Interviewer: What chemical problem does this site on the biofilm growth-associated repressor from Actinomycetes pose?

Designer: It mixes two kinds of surface. Hydrophobic side chains on its helices lie beside polar and charged groups, and a binder has to cover the former without leaving the latter short of partners. All the structures and changes in binding we discuss are computed, not measured.

Interviewer: The target sequence is MPAELPHPDTADLELAAVMHALSDPIRLQLVACLACDEGENCGDLSQNIELHKSTLSHHYRVLREAGITRTTVVGRTRLIRLRYQDLQARFPGLLSVVFRALVDMIEDDEQWDGSAADRAKLLSALKRPVDSRS

The starting design, a 73-residue minibinder, is SYSREDYEEAKRELERLKRELKEGKASVEALKRFIERWGKKVGIKGVNAGDDVDVALFKAVMVVKAIKAALAQ

Folding the sequences together gives this model.
């Protein structure tokens, strides 16, 4: 079985595509989760983020086609990893600024930090064992 | 589960690391050790190869937030 779904080579990454992929709150949450727990099964995240599977699949396709993630297919599972090193090589500092902004938002943003349940939901998605089925 | 003392200690340690980073005295390794110390119980295990200080700091902040969330349980 093929190992990886198509994604652009690092030399071919386009800044506009990367910025478009990052301009959505759901995709920012996915990037944050992947930074903390790489190799997540795509299906597990749909259960914890409360999105329909087709909607989540769309977001992962946008991230992959922009070059922010890579997807490895192992049997019936999809393992998704953040291409942090590749993005830093092509656009030095771009994701660094994004993560600095996320730190500021999380520490000082009353709206983002509105309940322990919202944070627990995000962190529960980070802790899931792989391969739970669907 | 976590105590309030655990949360306050982790928070104080993170604030020290943030000051040391501004002074140029801390590195990704210091953040890695923080995450290894505090993150195991909240499922944030470490710093990946190629993570820079900004990703590592993000992970460390997420560890402290996770400890605080667990305390509310």
């Amino acid at each position: 079985m093929p190992a990886e779904l198509p994604h652009p080579d690092t030399a071919d990454l386009e800044l506009a595509a990367v910025m478009h992929a990052l301009s959505d709150p759901i995709r920012l949450q996915l990037v944050a989760c992947l930074a903390c727990d790489e190799g997540e099964n795509c299906g597990d995240l749909s259960q914890n983020i409360e999105l329909h599977k087709s909607t989540l699949s769309h977001h992962y396709r946008v991230l992959r086609e922009a070059g922010i993630t890579r997807t490895t297919v192992v049997g019936r599972t999809r393992l998704i990893r953040l291409r942090y090193q590749d993005l830093q090589a092509r656009f030095p500092g771009l994701l660094s600024v994004v993560f600095r902004a996320l730190v500021d938002m999380i520490e000082d943003d009353e709206q983002w930090d509105g309940s322990a349940a919202d944070r627990a939901k995000l962190l529960s998605a980070l802790k899931r064992p792989v391969d739970s089925r669907s | 589960s976590y105590s309030r003392e655990d949360y306050e200690e982790a928070k104080r340690e993170l604030e020290r690391l943030k000051r040391e980073l501004k002074e140029g005295k801390a590195s990704v390794e210091a953040l890695k050790r923080f995450i290894e110390r505090w993150g195991k119980k909240v499922g944030i295990k470490g710093v990946n190869a190629g993570d820079d200080v900004d990703v590592a700091l993000f992970k460390a902040v997420m560890v402290v937030k996770a400890i605080k969330a667990a305390l509310a349980q």

How do they meet?

Designer: Mostly through the binder's third helix, where Val55, Phe58, Val61, Met62 and Lys65 lie against the target and Asp54 pairs with target Arg100. The preceding loop makes hydrogen bonds through Asn48 and Asp52. This design is our reference until a variant improves on it.

Interviewer: What is the expected binding outcome of Lys18Tyr with Ala69Tyr?

Designer: Probably diminished binding. In the first helix, Lys18 gives up a salt bridge with target Glu107, and its replacement hydrogen-bonds to target Asp104. In the third, Tyr69 gains packing on target Gly114 and Ser115. The lost charge pair may outweigh those gains, but the two replacements can't be separated.

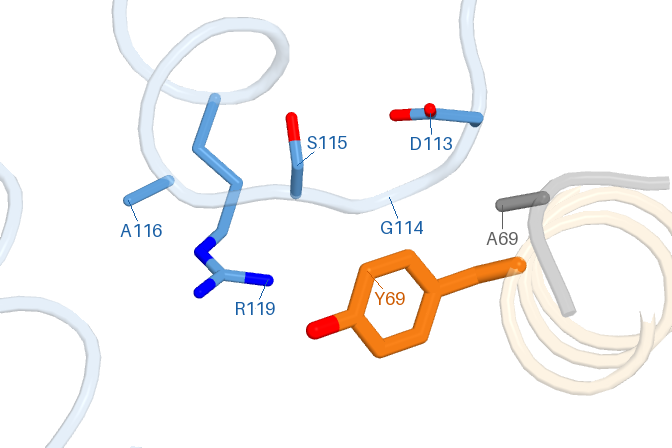
Ala69Tyr near target Gly114 and Ser115, with the old side chain gray, the new one orange and target residues blue. These views use one predicted model apiece and draw its polar contacts as dashes; the description keeps to bonds found in a majority of the models.

Interviewer: Does Ala49Ser make this a better binder?

Designer: No, it's predicted to be about the same. This loop position only grazes target Gln85 with either side chain, so the added hydroxyl seems to find little to do.

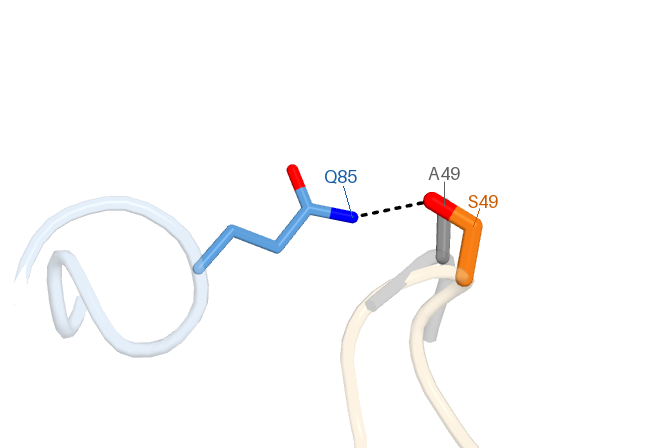
Ala49Ser beside target Gln85.

Interviewer: Would Phe58Ala with Ala69Gly help or hurt the interaction?

Designer: Hurt, by prediction. Phe58 sits among target Ala32, Cys36, Phe99, Leu102, Val103 and Ile106, whereas alanine hardly reaches Phe99 and Val103. The binder shifts, and Asp52 loses its packing on target Tyr84 and its hydrogen bond to Gln88. I suspect the emptied hydrophobic patch, though Gly69, with no steady contact, could also loosen the helix.

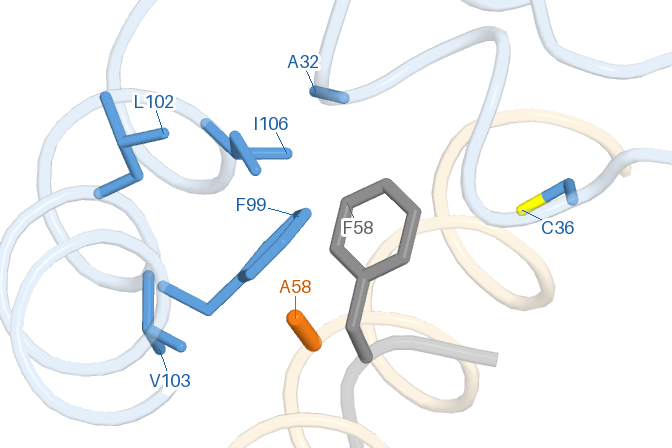
Phe58Ala among target Ala32, Cys36, Phe99, Leu102, Val103 and Ile106.

Interviewer: What outcome is expected for Asp51Glu?

Designer: Probably improved binding. Asp51, in the loop, has no steady contact, while glutamate packs on target Tyr84. Neighbouring Asp52 trades its own packing there for a backbone hydrogen bond. The extra methylene plausibly supplies reach while keeping the charge. This variant becomes the reference.

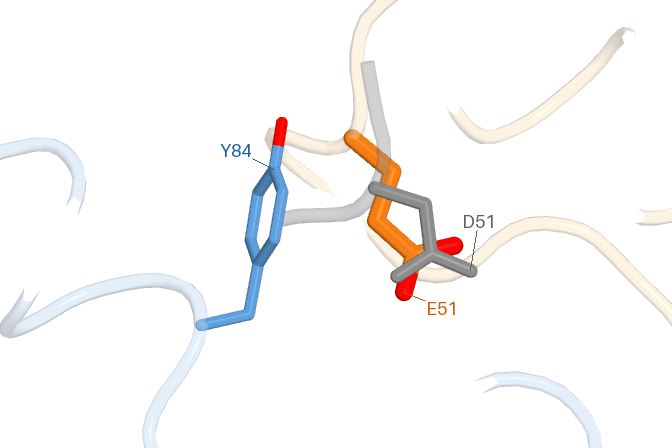
Asp51Glu beside target Tyr84.

Interviewer: Does Val55Ile with Ala70Ser make a better binder?

Designer: Yes, the prediction says it does. Ile55 keeps valine's packing on target Tyr84 and Phe99 and also reaches Ala35. Position 70, farther along the helix, has no steady contact either way. Fuller hydrophobic packing is the likelier explanation, although the replacements come together. Both join Glu51 in the new reference.

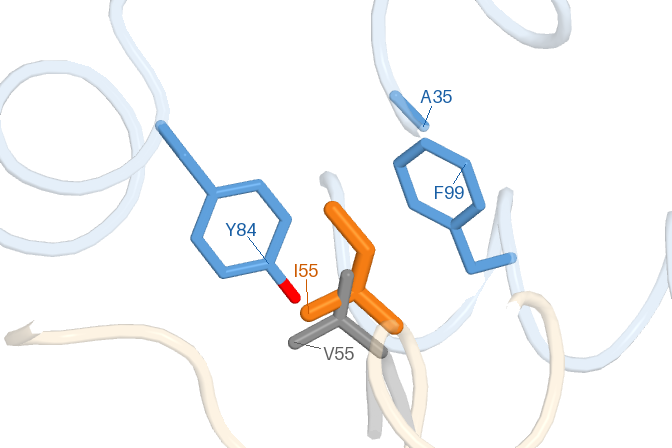
Val55Ile with target Ala35, Tyr84 and Phe99.

Interviewer: Would Val47Glu help or hurt?

Designer: It's predicted to hurt. Val47, in the loop, has no steady contact, and glutamate brings a negative charge to the edge of target Glu38. The reference's hydrogen bond from the Ala49 backbone to target Gln85 disappears, as does Ile55's packing on target Ala35. Repulsion may be displacing the loop.

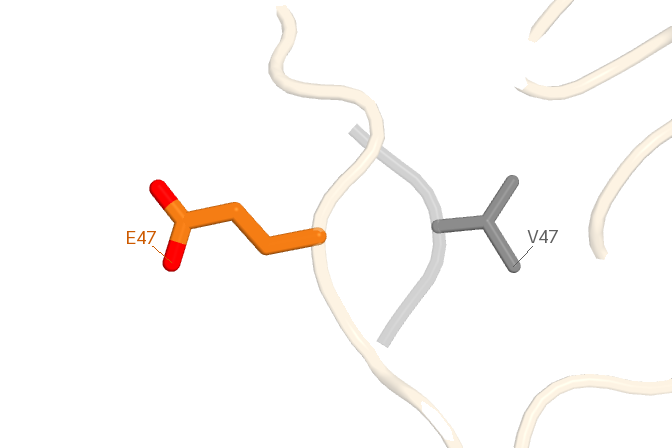
Val47Glu, with the old binder overlaid on the new pose and no target residue near enough to draw.

Interviewer: What do you expect of Lys59Met?

Designer: Probably much diminished binding. In the reference, Lys59 on the third helix only brushes target Ala35 and Cys36. Methionine packs on Cys36, but Ala49 and Asp52 lose their hydrogen bonds to target Gln85 and Tyr84, and Ile55 leaves Ala35. A local gain seems to come at the expense of the wider fit.

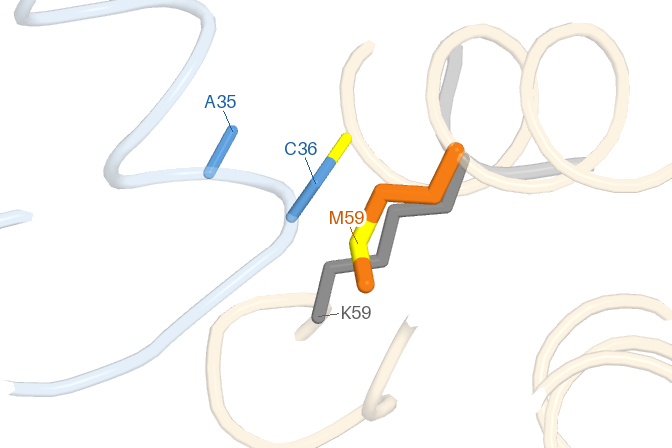
Lys59Met beside target Ala35 and Cys36.

Interviewer: Does Leu71Ala improve the binder?

Designer: No, it's expected to be no different. Neither residue makes steady contact from this spot near the end of the third helix, and alanine suits a helix well.

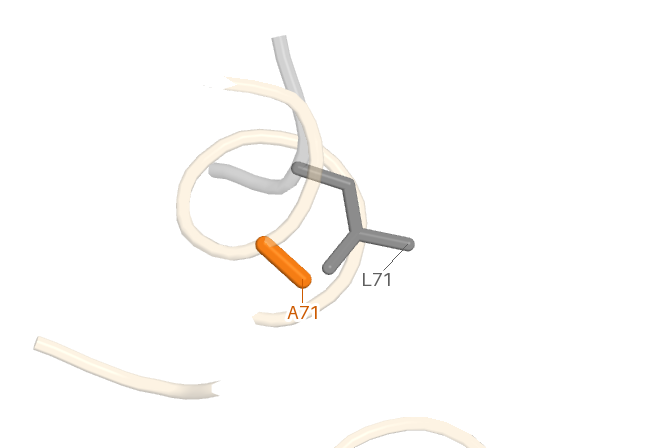
Leu71Ala, with no target residue near enough to draw.

Interviewer: Would Asn48Asp with Asp52Leu help or hurt?

Designer: Hurt badly, in the prediction. In the reference, Asn48 hydrogen-bonds to target Glu38, and Asp52 to target Tyr84, Gln88 and Ser96. The variant has no reliable placement, so I can't describe new contacts. Either replacement could be responsible: one puts an acid by an acid, and the other removes a hydrogen-bonding side chain.

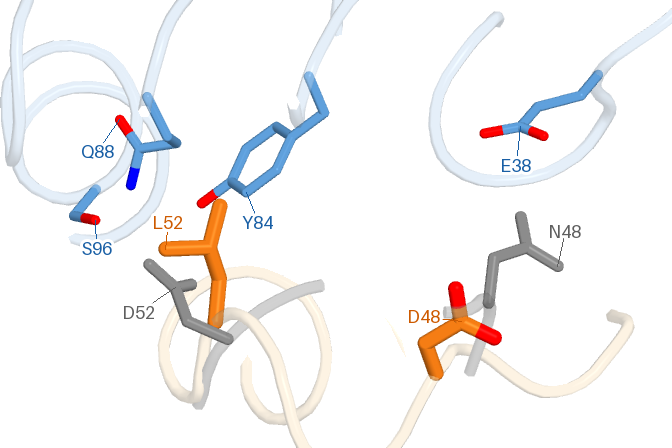
Asn48Asp and Asp52Leu overlaid on the reference pose, with target Glu38, Tyr84, Gln88 and Ser96.

Interviewer: What is the expected outcome of Gly46Ala?

Designer: Probably weaker binding. Neither residue has a steady target contact, so contacts don't explain it. Glycine allows backbone angles that alanine resists, and the loop may need them.

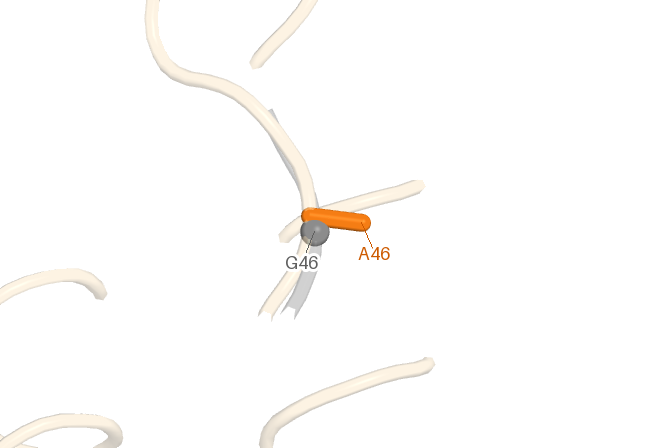
Gly46Ala, with no target residue near enough to draw.

Interviewer: Do Asp54Pro and Lys59Met make a better binder?

Designer: No, a far worse one is predicted, with no dependable pose. Proline can't keep Asp54's salt bridge to target Arg100, and it constrains the backbone early in the helix. But Met59 is already very costly alone, so proline's share is unknown.

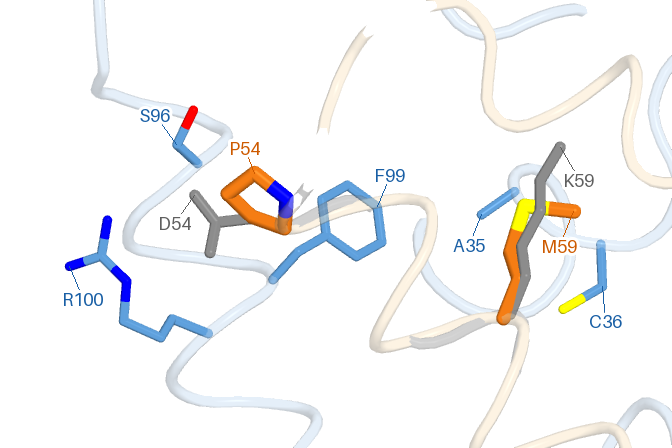
Asp54Pro and Lys59Met overlaid on the reference pose, with target Ala35, Cys36, Ser96, Phe99 and Arg100.

Interviewer: Would Met62Gln with Lys65Met help or hurt?

Designer: Neither, really, by prediction. Gln62 keeps methionine's packing on target Cys36 but not on Ile106. Met65 loses lysine's hydrogen bond to the Ile106 backbone, still packs on that residue and adds target Trp112. Phe58 and Val61 also lose packing on target Ile106 and Glu107, respectively. Gains and losses may cancel, and the reference stays.

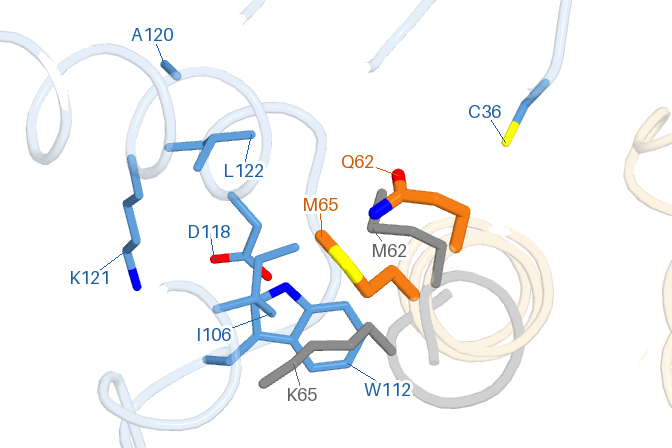
Met62Gln and Lys65Met with target Cys36, Ile106 and Trp112.

Interviewer: What outcome is expected for Asp54Gln with Lys59Arg?

Designer: Probably greatly diminished binding. Gln54 packs on target Ser96 and Arg100 but lacks the salt bridge. Arg59 packs on target Ala35 and forms its own salt bridge with Glu38. The loop's contacts change too: Gly50 gains a backbone hydrogen bond to target Tyr84, but the same Ala49, Asp52 and Ile55 contacts vanish as with Met59. The new charge pair apparently doesn't make up for all that.

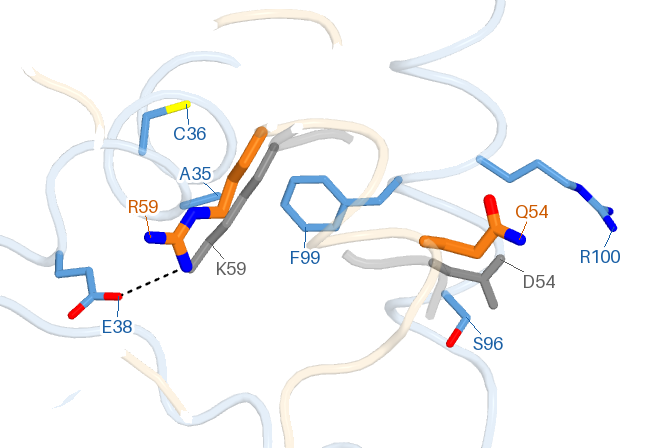
Asp54Gln and Lys59Arg with target Ala35, Glu38, Ser96 and Arg100.

Interviewer: Does Glu51Val make a better binder?

Designer: No, a much worse one is expected. In the present reference, Glu51 lies near target Glu38, so removing its charge looks sensible. Yet valine only skims target Tyr84, and although Lys59 gains packing on target Cys36, Ala49 loses Gln85 and Ile55 loses Ala35. Since aspartate also does less well, a long, flexible side chain may be what this loop position needs.

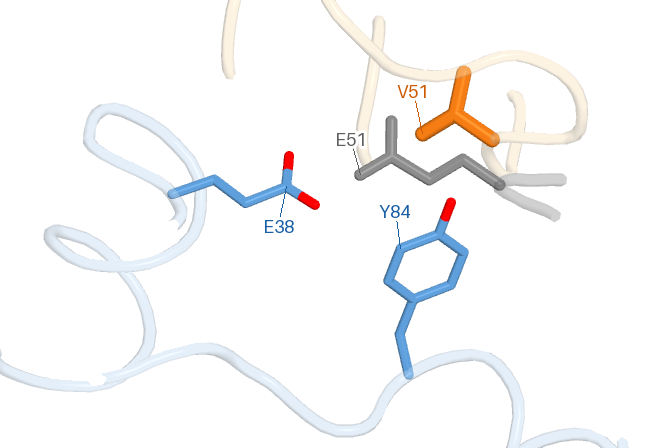
Glu51Val with target Glu38 and Tyr84.

Interviewer: Would Lys59Tyr with Ala69Ile help or hurt?

Designer: The prediction is that it hurts greatly, and it gives no trustworthy pose. Both replacements add bulk where the reference touches lightly, Lys59 at target Ala35 and Cys36, and Ala69 at target Gly114 and Ser115. Crowding is possible at either place.

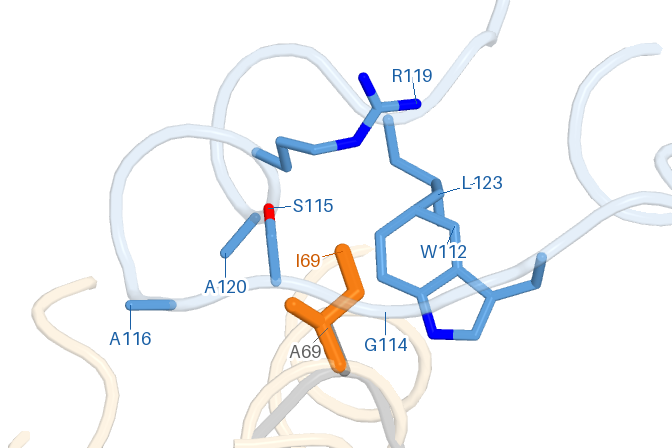
Ala69Ile overlaid on the reference pose, near target Trp112, Gly114 and Ser115.

Interviewer: What do you expect from Asp52Ile with Val61His?

Designer: Probably far weaker binding, again without a settled pose. Isoleucine can't make Asp52's side-chain hydrogen bonds, and histidine puts a larger, polar ring where Val61 rests on target Ile106 and Glu107. This pair doesn't tell us which matters more.

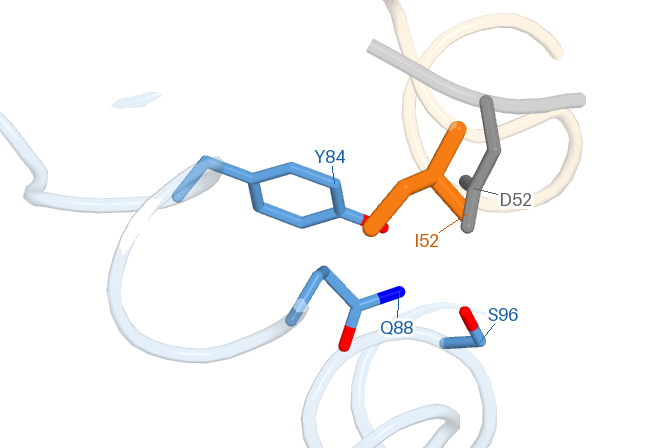
Asp52Ile overlaid on the reference pose, with target Tyr84, Gln88 and Ser96.

Interviewer: Does Asp52Leu alone make a better binder?

Designer: No, the prediction is far worse, with no reliable placement. Leucine has roughly aspartate's shape but offers no polar partner to target Tyr84, Gln88 and Ser96, which suggests those hydrogen bonds anchor the loop. This replacement could account for the earlier result with Asn48Asp, leaving the effect of Asp48 unknown.

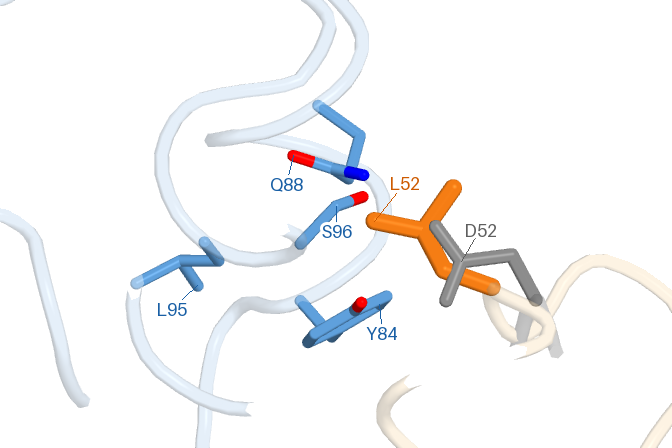
Asp52Leu overlaid on the reference pose, with target Tyr84, Gln88, Leu95 and Ser96.

Interviewer: Would Arg37Lys with Ile55Val help or hurt?

Designer: Hurt, as modelled. Position 37, in the second helix, has no steady contact before or after. Val55 keeps target Tyr84 and Phe99 but falls short of Ala35, and Phe58 loses that contact too. This supports isoleucine's extra reach being useful, though neither variant at 55 isolates it.

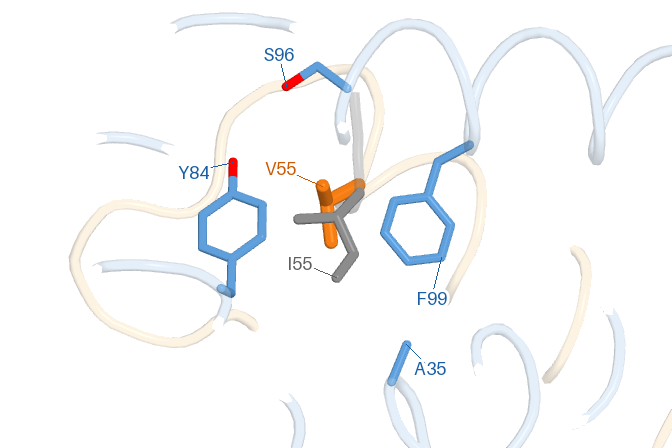
Ile55Val with target Ala35, Tyr84 and Phe99.

Interviewer: What is the expected outcome of Asp54Gly?

Designer: Probably diminished binding. Glycine makes a backbone hydrogen bond to target Ser96, but aspartate's packing there and its salt bridge to Arg100 are gone. Val61 gains target Val103 while Phe58 loses Ile106. The missing charge pair is a likely cause, and glycine may also weaken the helix.

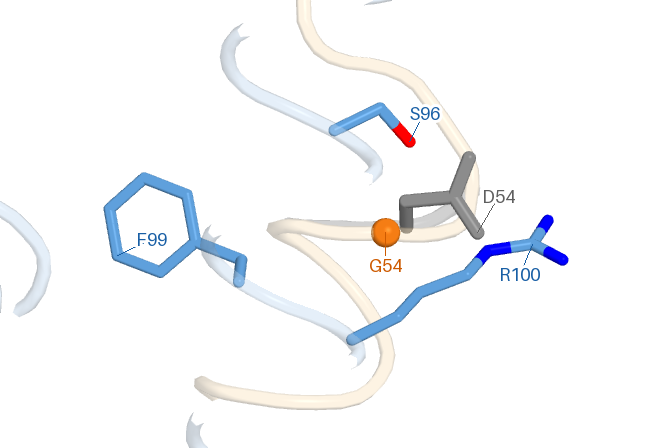
Asp54Gly with target Ser96, Phe99 and Arg100.

Interviewer: Which design comes out best overall?

Designer: The one carrying Asp51Glu, Val55Ile and Ala70Ser. It is predicted to bind far better than the start, with a confidently modelled interface. Its sequence is SYSREDYEEAKRELERLKRELKEGKASVEALKRFIERWGKKVGIKGVNAGEDVDIALFKAVMVVKAIKASLAQ

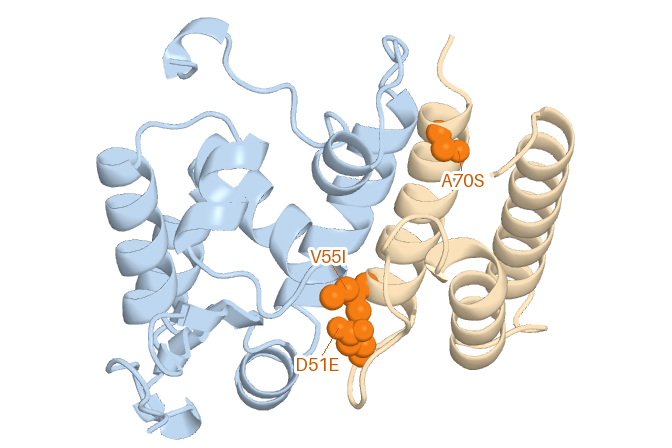
The whole final complex, with the target pale blue, the binder pale orange and the side chains that differ from the start as orange spheres.

Interviewer: So what does this target want from a binder?

Designer: The predictions favor a hydrophobic centre with well-matched polar edges. On the binder, that means a large aromatic at 58 for the patch around target Phe99 and Ile106, and probably isoleucine at 55 to span target Ala35, Tyr84 and Phe99. Aspartate at 52 supplies hydrogen bonds to target Tyr84, Gln88 and Ser96, and aspartate at 54 pairs with target Arg100. The loop does best with glutamate at 51 and glycine at 46. Lysine is favored at 59 despite its light contact. Lys18, Asn48 and Val61 also meet the target, but are never changed alone.

There appears to be some freedom at binder positions 49 and 71, and at 62 and 65 as a pair. The predictions argue against a hydrophobic residue at 52, valine at 51, an acid at 47 near target Glu38, and new contacts at 59 that come at the cost of the loop's hydrogen bonds.